# Fitting a nanobody to the helices of a dehydratase

An aspartate sits on a helix of 4a-hydroxytetrahydrobiopterin dehydratase from Ottowia, offering a negative charge among nearby leucines. This helical surface is our nanobody's target. All structures and binding effects here are computed, with no experimental measurements behind them.

Target: MSTLPGWRTTTLNAAPAIEKHWRLPGFRQAMALAQAVADLAEQLNHHPDLLVSYGHCTVRWTTHDAGGVTALDLDAARHTDALAERLGATAHTA

Starting nanobody: QVQLVESGGGLVQAEGSLRLSCLVSGDDFDVAILGWYRQAPGKQREFVARILISGSTYYADSVRGRFTISKDNSKKTLYLQMGSLQPEDTAVYYCRLMSYGSYWGQGTQVTVSS

Here is the predicted structure of the unmutated complex.
């Protein structure tokens, strides 16, 4: 059974969400992770918040209709972890 | 490189059952989104079912309650159990693997006679 290491709950301004931050060697690599997550989002018809900066990618999942984190968000996070591992990203606590 | 091979299609009478299999070779089976799609003559390919990394399943409205998607990570095999088949289910059925890329099988024909 998968766990969600490094995913943290955020409660700012709204319903709960889960988010995780990754470090990558540069901007292109951070964008590659964001693009892979975008492709995942299209498959799920469920879309995250993404923040990309030089060497960093942050992904936040929540379900607005449900007012918080659902099982779909947990699966999305697990798939996100697999994509990040494939792309050589390392988890980073900001 | 990922390859997908469907099997188990055929001719079946209405209200019958059929089980499709999709054998996956290559990487990513355990962590991918896996799914079944179908394409009837003259129509666009449409979603049938998908299974996520945790085992959670999703179905098109037209097949919910009649079809069951499942997987066996040890055998790298995706399944579609189809019950209560109707002529409208006649189509070529394709399996799909989605991870860092998207891969399709070549399809298996299912024909449901009235």
């Amino acid at each position: 059974m998968s766990t969600l290491p490094g995913w943290r709950t955020t409660t700012l301004n709204a319903a709960p969400a889960i988010e995780k931050h990754w470090r990558l060697p540069g901007f292109r690599q951070a964008m590659a992770l964001a693009q892979a997550v975008a492709d995942l989002a299209e498959q799920l018809n469920h879309h995250p918040d993404l923040l990309v900066s030089y060497g960093h990618c942050t992904v936040r999942w929540t379900t607005h209709d449900a007012g918080g984190v659902t099982a779909l968000d947990l699966d999305a996070a697990r798939h996100t972890d697999a994509l990040a591992e494939r792309l050589g990203a390392t988890a980073h606590t900001a | 490189q990922v390859q997908l091979v469907e099997s188990g299609g055929g001719l079946v009478q209405a209200e019958g059952s059929l089980r499709l299999s999709c054998l996956v070779s290559g990487d990513d089976f355990d962590v991918a989104i896996l799914g079944w799609y179908r394409q009837a003559p003259g129509k666009q390919r449409e979603f049938v079912a998908r299974i996520l990394i945790s085992g959670s399943t999703y179905y098109a409205d037209s097949v919910r309650g009649r079809f069951t998607i499942s997987k066996d990570n040890s055998k790298k095999t995706l399944y579609l159990q189809m019950g209560s088949l109707q002529p409208e289910d006649t189509a070529v059925y394709y399996c799909r693997l989605m991870s860092y890329g998207s891969y399709w099988g070549q399809g298996t024909q299912v024909t449901v006679s009235s």

Numbering runs sequentially along each chain, without an antibody scheme. Of the nanobody's three binding loops, CDR2 meets that aspartate, Asp75, while CDR1 reaches the target's His79 and Arg86, and CDR3 spans its Gln43 to Leu87. Every mutation is in the nanobody, and each variant is built on and compared with the current lead, initially the starting design.

## 1. Met98 to Tyr

Predicted affinity is essentially unchanged, and the lead keeps Met98. In CDR3, methionine rests against the target's Gln43; tyrosine also reaches Asp39. There seems to be room for a ring, but little reward.

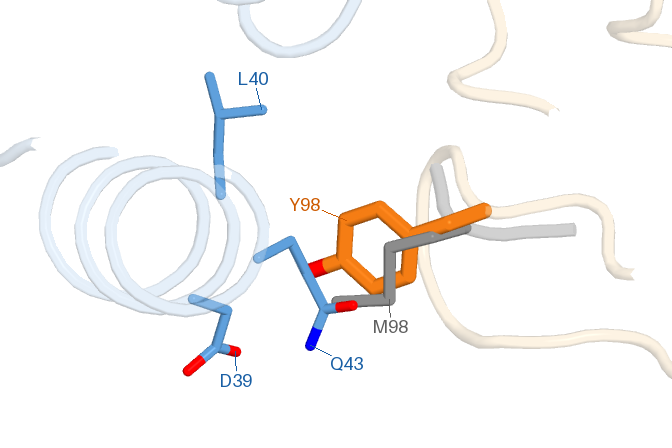
Met98 to Tyr near target Asp39 and Gln43, with the old side chain gray, the new one orange and target residues blue. The close-ups each come from a single predicted structure, whose polar contacts are dashed; a bond that most other predictions lack is treated as absent in the text.

## 2. Leu52 to Gln, Ile53 to Leu, Ser56 to Tyr

Predicted affinity decreases sharply, and no reliable pose emerges. In the lead's CDR2, Leu52 lies against target Leu44 and Asp75, Ile53 against Asp75, Arg78 and His79, and Ser56 hydrogen-bonds to Asp75. Any of the three mutations could be responsible.

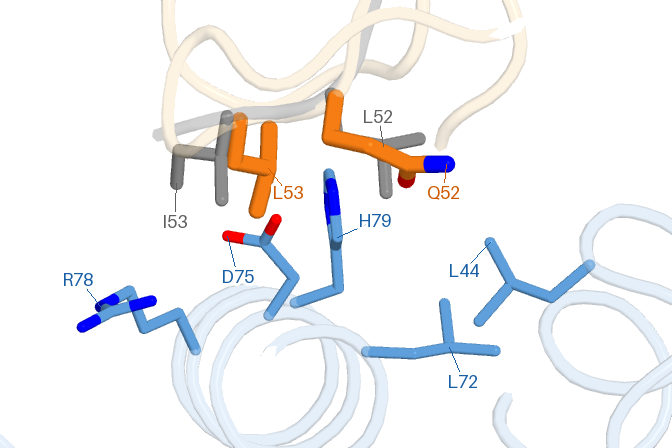
Leu52 to Gln and Ile53 to Leu on the lead's pose, near target Leu44, Asp75 and His79.

## 3. Ser54 to Asn

This mutation brings a large decrease in predicted affinity. Ser54 hydrogen-bonds to the target's Asp75 through both backbone and side chain, whereas the asparagine variant has no dependable pose. Asparagine can donate hydrogen bonds too, so serine's compact geometry probably matters.

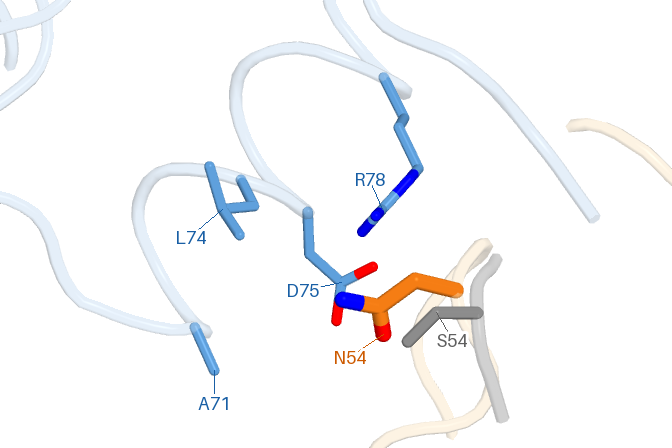
Ser54 to Asn on the lead's pose, near target Asp75 and Arg78.

## 4. Leu52 to Pro

Predicted affinity falls steeply, with no convincing complex. Proline removes the side chain that reaches target Leu44 and Asp75, and its ring restricts the backbone, which may distort CDR2.

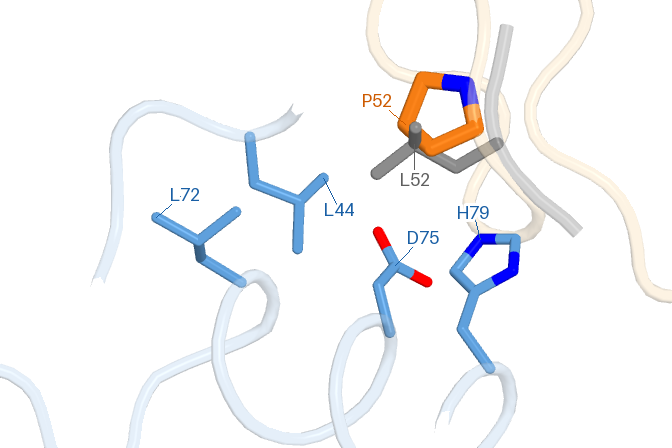
Leu52 to Pro beside target Leu44 and Asp75.

## 5. Tyr100 to Ile

Predicted affinity increases, making this the current lead. At this CDR3 position, tyrosine touches the target's Ala36, Leu83, Arg86 and Leu87. Isoleucine gives up Ala36 and keeps the rest. A compact hydrocarbon plausibly fits between the leucines better than a broad ring with a polar tip.

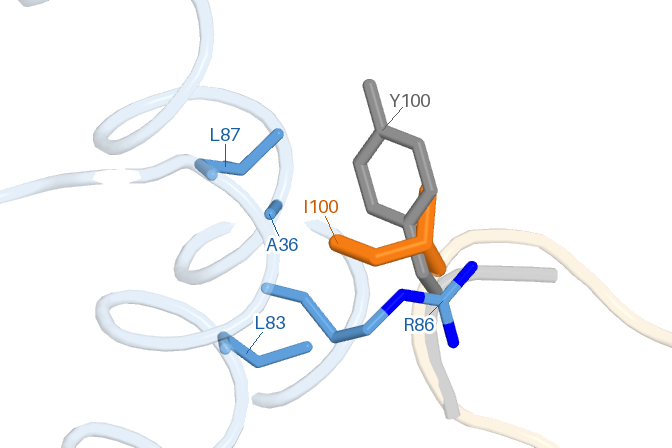
Tyr100 to Ile among target Ala36, Leu83, Arg86 and Leu87.

## 6. Leu52 to Ile

The result is a large drop in predicted affinity. Isoleucine keeps target Leu44 but loses Asp75, and hydrogen bonds to Asp75 from Ser54's backbone and from Ser56 disappear. The nanobody's Ile33 trades Leu44 for Gln43, to which Arg50 now hydrogen-bonds. Branching closer to the backbone apparently shifts the loop.

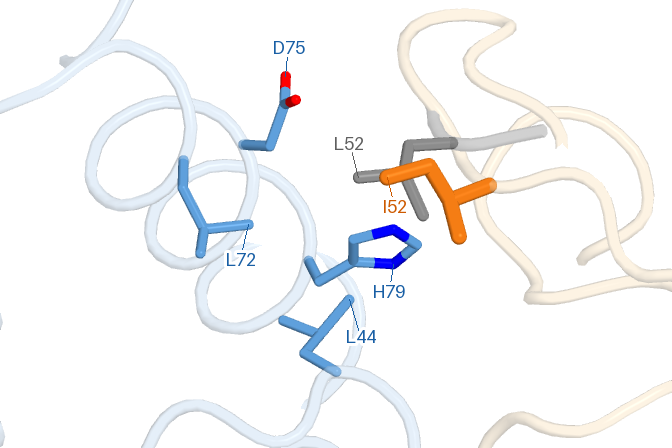
Leu52 to Ile beside target Leu44 and Asp75.

## 7. Leu52 to Ala

Predicted affinity decreases greatly, and the nanobody cannot be placed reliably. Alanine's methyl group is probably too short to fill leucine's space between target Leu44 and Asp75.

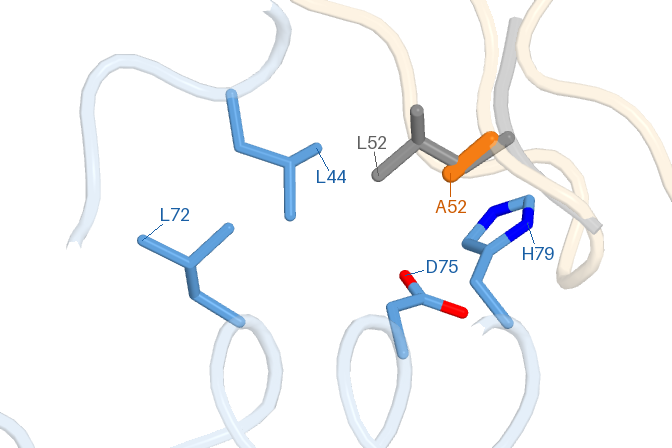
Leu52 to Ala near target Leu44, Leu72 and Asp75.

## 8. Val31 to Glu, Met98 to Tyr, Ile100 to Tyr

Together these cut predicted affinity severely, leaving no trustworthy pose. Variant 1 accommodates both tyrosines and differs only at position 31, which implicates glutamate in the lost pose. In CDR1, Val31 touches the target's Ala82 and hydrogen-bonds to His79 through the backbone, a setting that may not tolerate a longer, charged side chain.

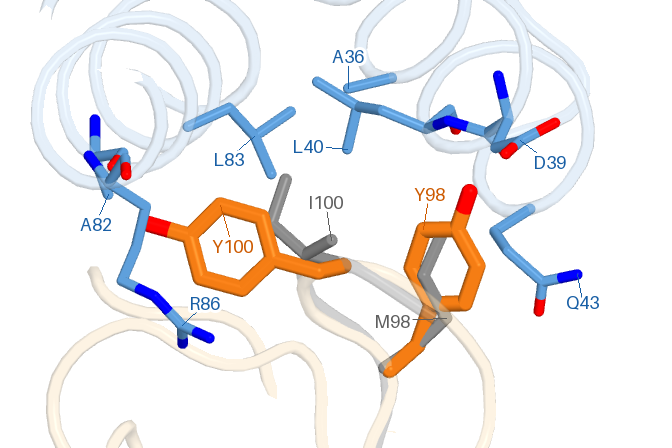
Met98 to Tyr and Ile100 to Tyr on the lead's pose, near target Gln43, Leu83 and Arg86.

## 9. Asp28 to Trp

A large decrease in predicted affinity follows. Asp28, in CDR1, forms a salt bridge with the target's Arg86. Tryptophan still lies against that arginine, but its neutral ring seems a poor substitute for an opposite charge.

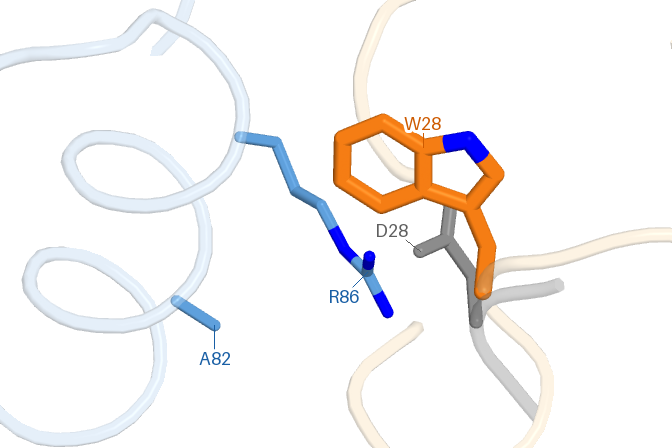
Asp28 to Trp near target Ala82 and Arg86.

## 10. Arg50 to Gln, Ser99 to Gly, Ile100 to Leu

Predicted affinity increases, and all three mutations enter the current lead. Arg50 only grazes the target's Gln43, while glutamine hydrogen-bonds to it, a natural pairing of amides. Gly99 keeps serine's faint contact with target Leu83 but not Arg86, and Leu100 retains isoleucine's partners.

Nearby, the nanobody's Ile33 exchanges target Leu40 for Gln43, and Ile53 gains contact with Asp75. The new hydrogen bond may help, but no mutation can be credited alone.

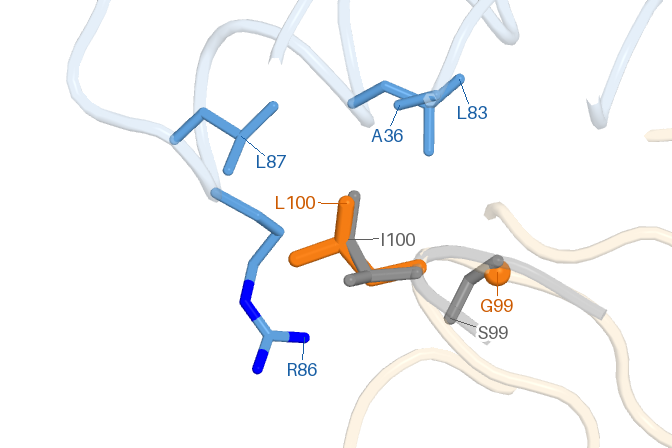
Ile100 to Leu and Ser99 to Gly near target Leu83, Arg86 and Leu87.

## 11. Asp28 to Gly, Leu52 to Glu, Arg96 to Ile

Predicted affinity plunges, and the pose becomes uncertain. The mutations remove side chains that form the salt bridge to target Arg86 and, at position 96, a hydrogen bond to Gln43. They also put an acid near Asp75. Each could contribute.

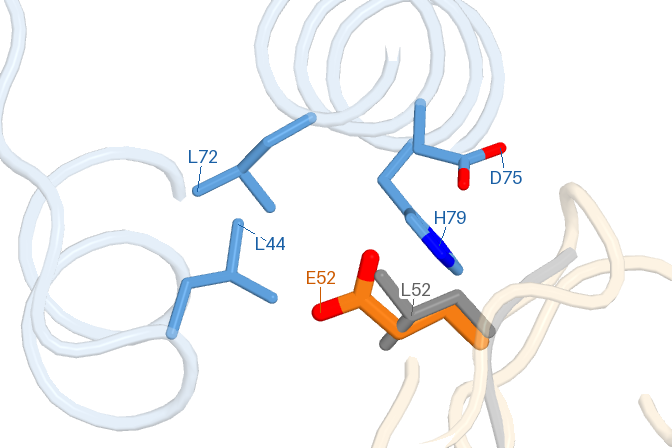
Leu52 to Glu on the lead's pose, near target Leu44 and Asp75.

## 12. Ala32 to Arg, Ile53 to Glu, Tyr58 to Arg

This combination greatly decreases predicted affinity and yields no reliable complex. Ala32 and Tyr58 only brush the target's His79 and Leu72, respectively. Ile53 is more involved, and glutamate there might repel Asp75, though the added arginines could also interfere.

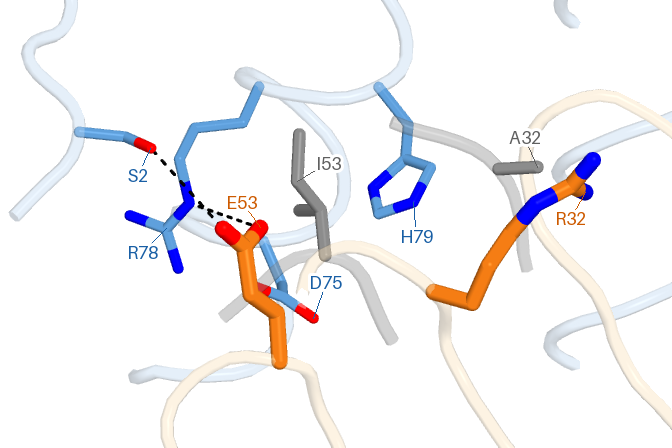
Ile53 to Glu and Ala32 to Arg near target Asp75, Arg78 and His79.

## 13. Leu52 to Phe

Predicted affinity decreases by a wide margin. Phenylalanine keeps target Leu44 and Asp75, but its neighbors suffer: Ile53 loses Asp75, Ser54 loses its backbone hydrogen bond to it, and Ile33 loses Gln43. Once more, a differently shaped side chain appears to unseat the loop.

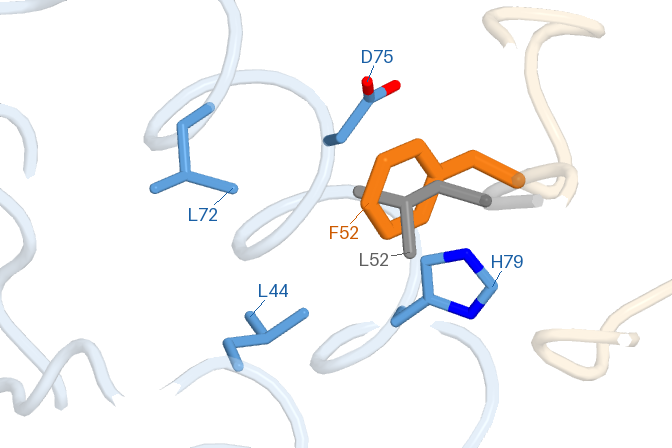
Leu52 to Phe beside target Leu44, Asp75 and His79.

## 14. Asp27 to Asn, Leu52 to Met, Ser54 to Asp

The variant shows a steep decrease in predicted affinity and no credible pose. Asp27, in CDR1, has no lasting target contact. Methionine changes the shape against target Leu44, and Asp54 would face the like-charged Asp75. Their effects cannot be separated.

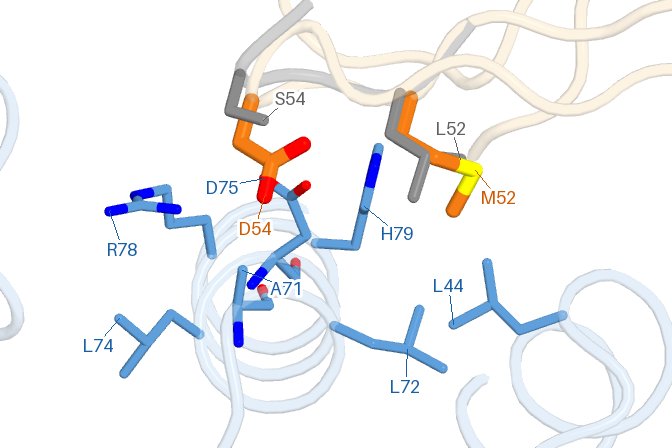
Leu52 to Met and Ser54 to Asp on the lead's pose, near target Leu44 and Asp75.

## 15. Ala32 to Asn, Ile33 to Thr, Ile53 to Asp

Predicted affinity is far lower, with no dependable placement. In the lead, Ile33 covers the target's Gln43, Leu44 and His79, and Ile53 meets His79 too. Making both smaller and more polar probably weakens that packing, although Asn32 may share the blame.

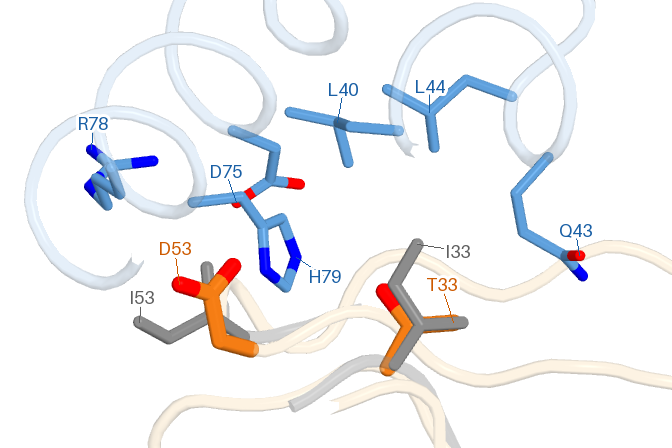
Ile33 to Thr and Ile53 to Asp on the lead's pose, near target Leu44, Asp75 and His79.

## 16. Ser54 to Lys

Predicted affinity decreases heavily, and no clear pose survives. Lysine could in principle pair with the target's Asp75, but as with asparagine, the larger side chain probably cannot reproduce serine's close hydrogen bonding.

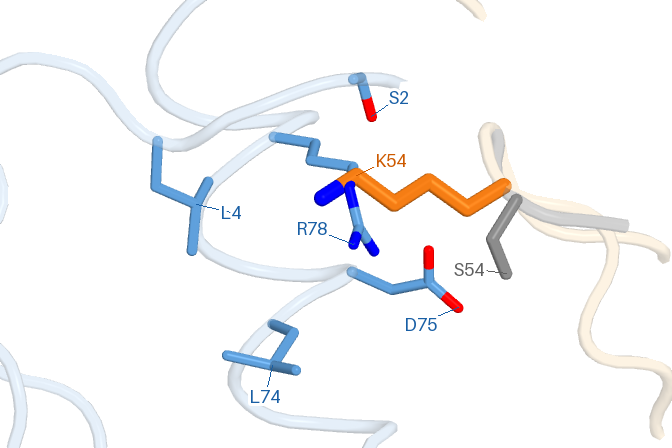
Ser54 to Lys on the lead's pose, near target Asp75 and Arg78.

## 17. Asp27 to Gln, Gln50 to Asn, Leu52 to Ile

These mutations sharply decrease predicted affinity and leave the pose unresolved. Asn50 may be too short to reach the target's Gln43, and Ile52 is already costly alone in variant 6. The contacts say nothing about Gln27's role.

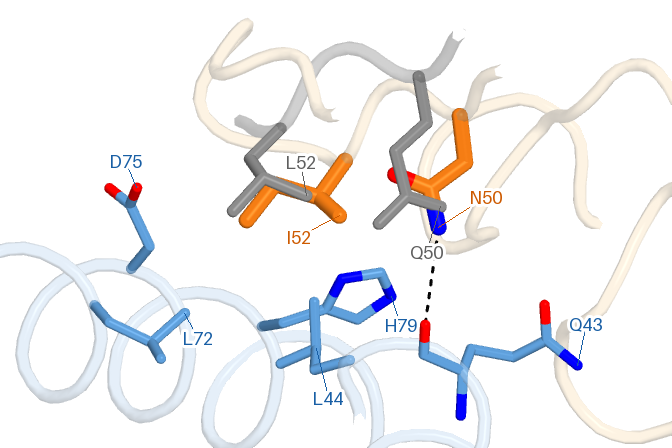
Leu52 to Ile and Gln50 to Asn near target Gln43, Leu44 and Asp75.

## What this target wants

The best design is variant 10, carrying Arg50 to Gln, Ser99 to Gly and Tyr100 to Leu relative to the start. Its predicted affinity is much higher than the starting design's, with moderate confidence in the modelled interface.

Final nanobody: QVQLVESGGGLVQAEGSLRLSCLVSGDDFDVAILGWYRQAPGKQREFVAQILISGSTYYADSVRGRFTISKDNSKKTLYLQMGSLQPEDTAVYYCRLMGLGSYWGQGTQVTVSS

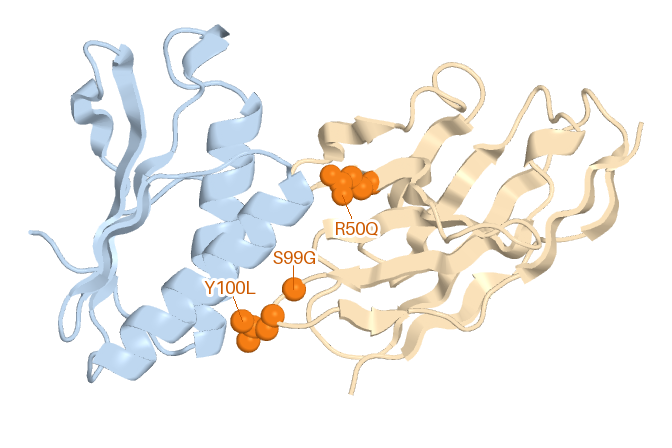
The final complex, with the target pale blue, the nanobody pale orange and side chains that differ from the start as orange spheres.

The predictions favor a closely fitted CDR2: leucine at 52 against target Leu44, and serine at 54 hydrogen-bonding to Asp75, supported by Ser56. The nanobody's Val31, Ile33 and Ile53 provide hydrophobic packing around target His79, although their replacements appear only in combinations.

Elsewhere, they favor an acid at 28 for target Arg86 and a branched aliphatic side chain at 100 for Leu83 and Leu87. The target's Gln43 takes hydrogen bonds from the nanobody's Gln50, Arg96 and framework Tyr37, while position 98 accepts methionine or tyrosine.

The predictions argue against reshaping Leu52, enlarging Ser54, trading away the Asp28 salt bridge or putting a charged glutamate at 31. Even a swap as modest as leucine to isoleucine can cost the modelled hydrogen bonds to the target's Asp75.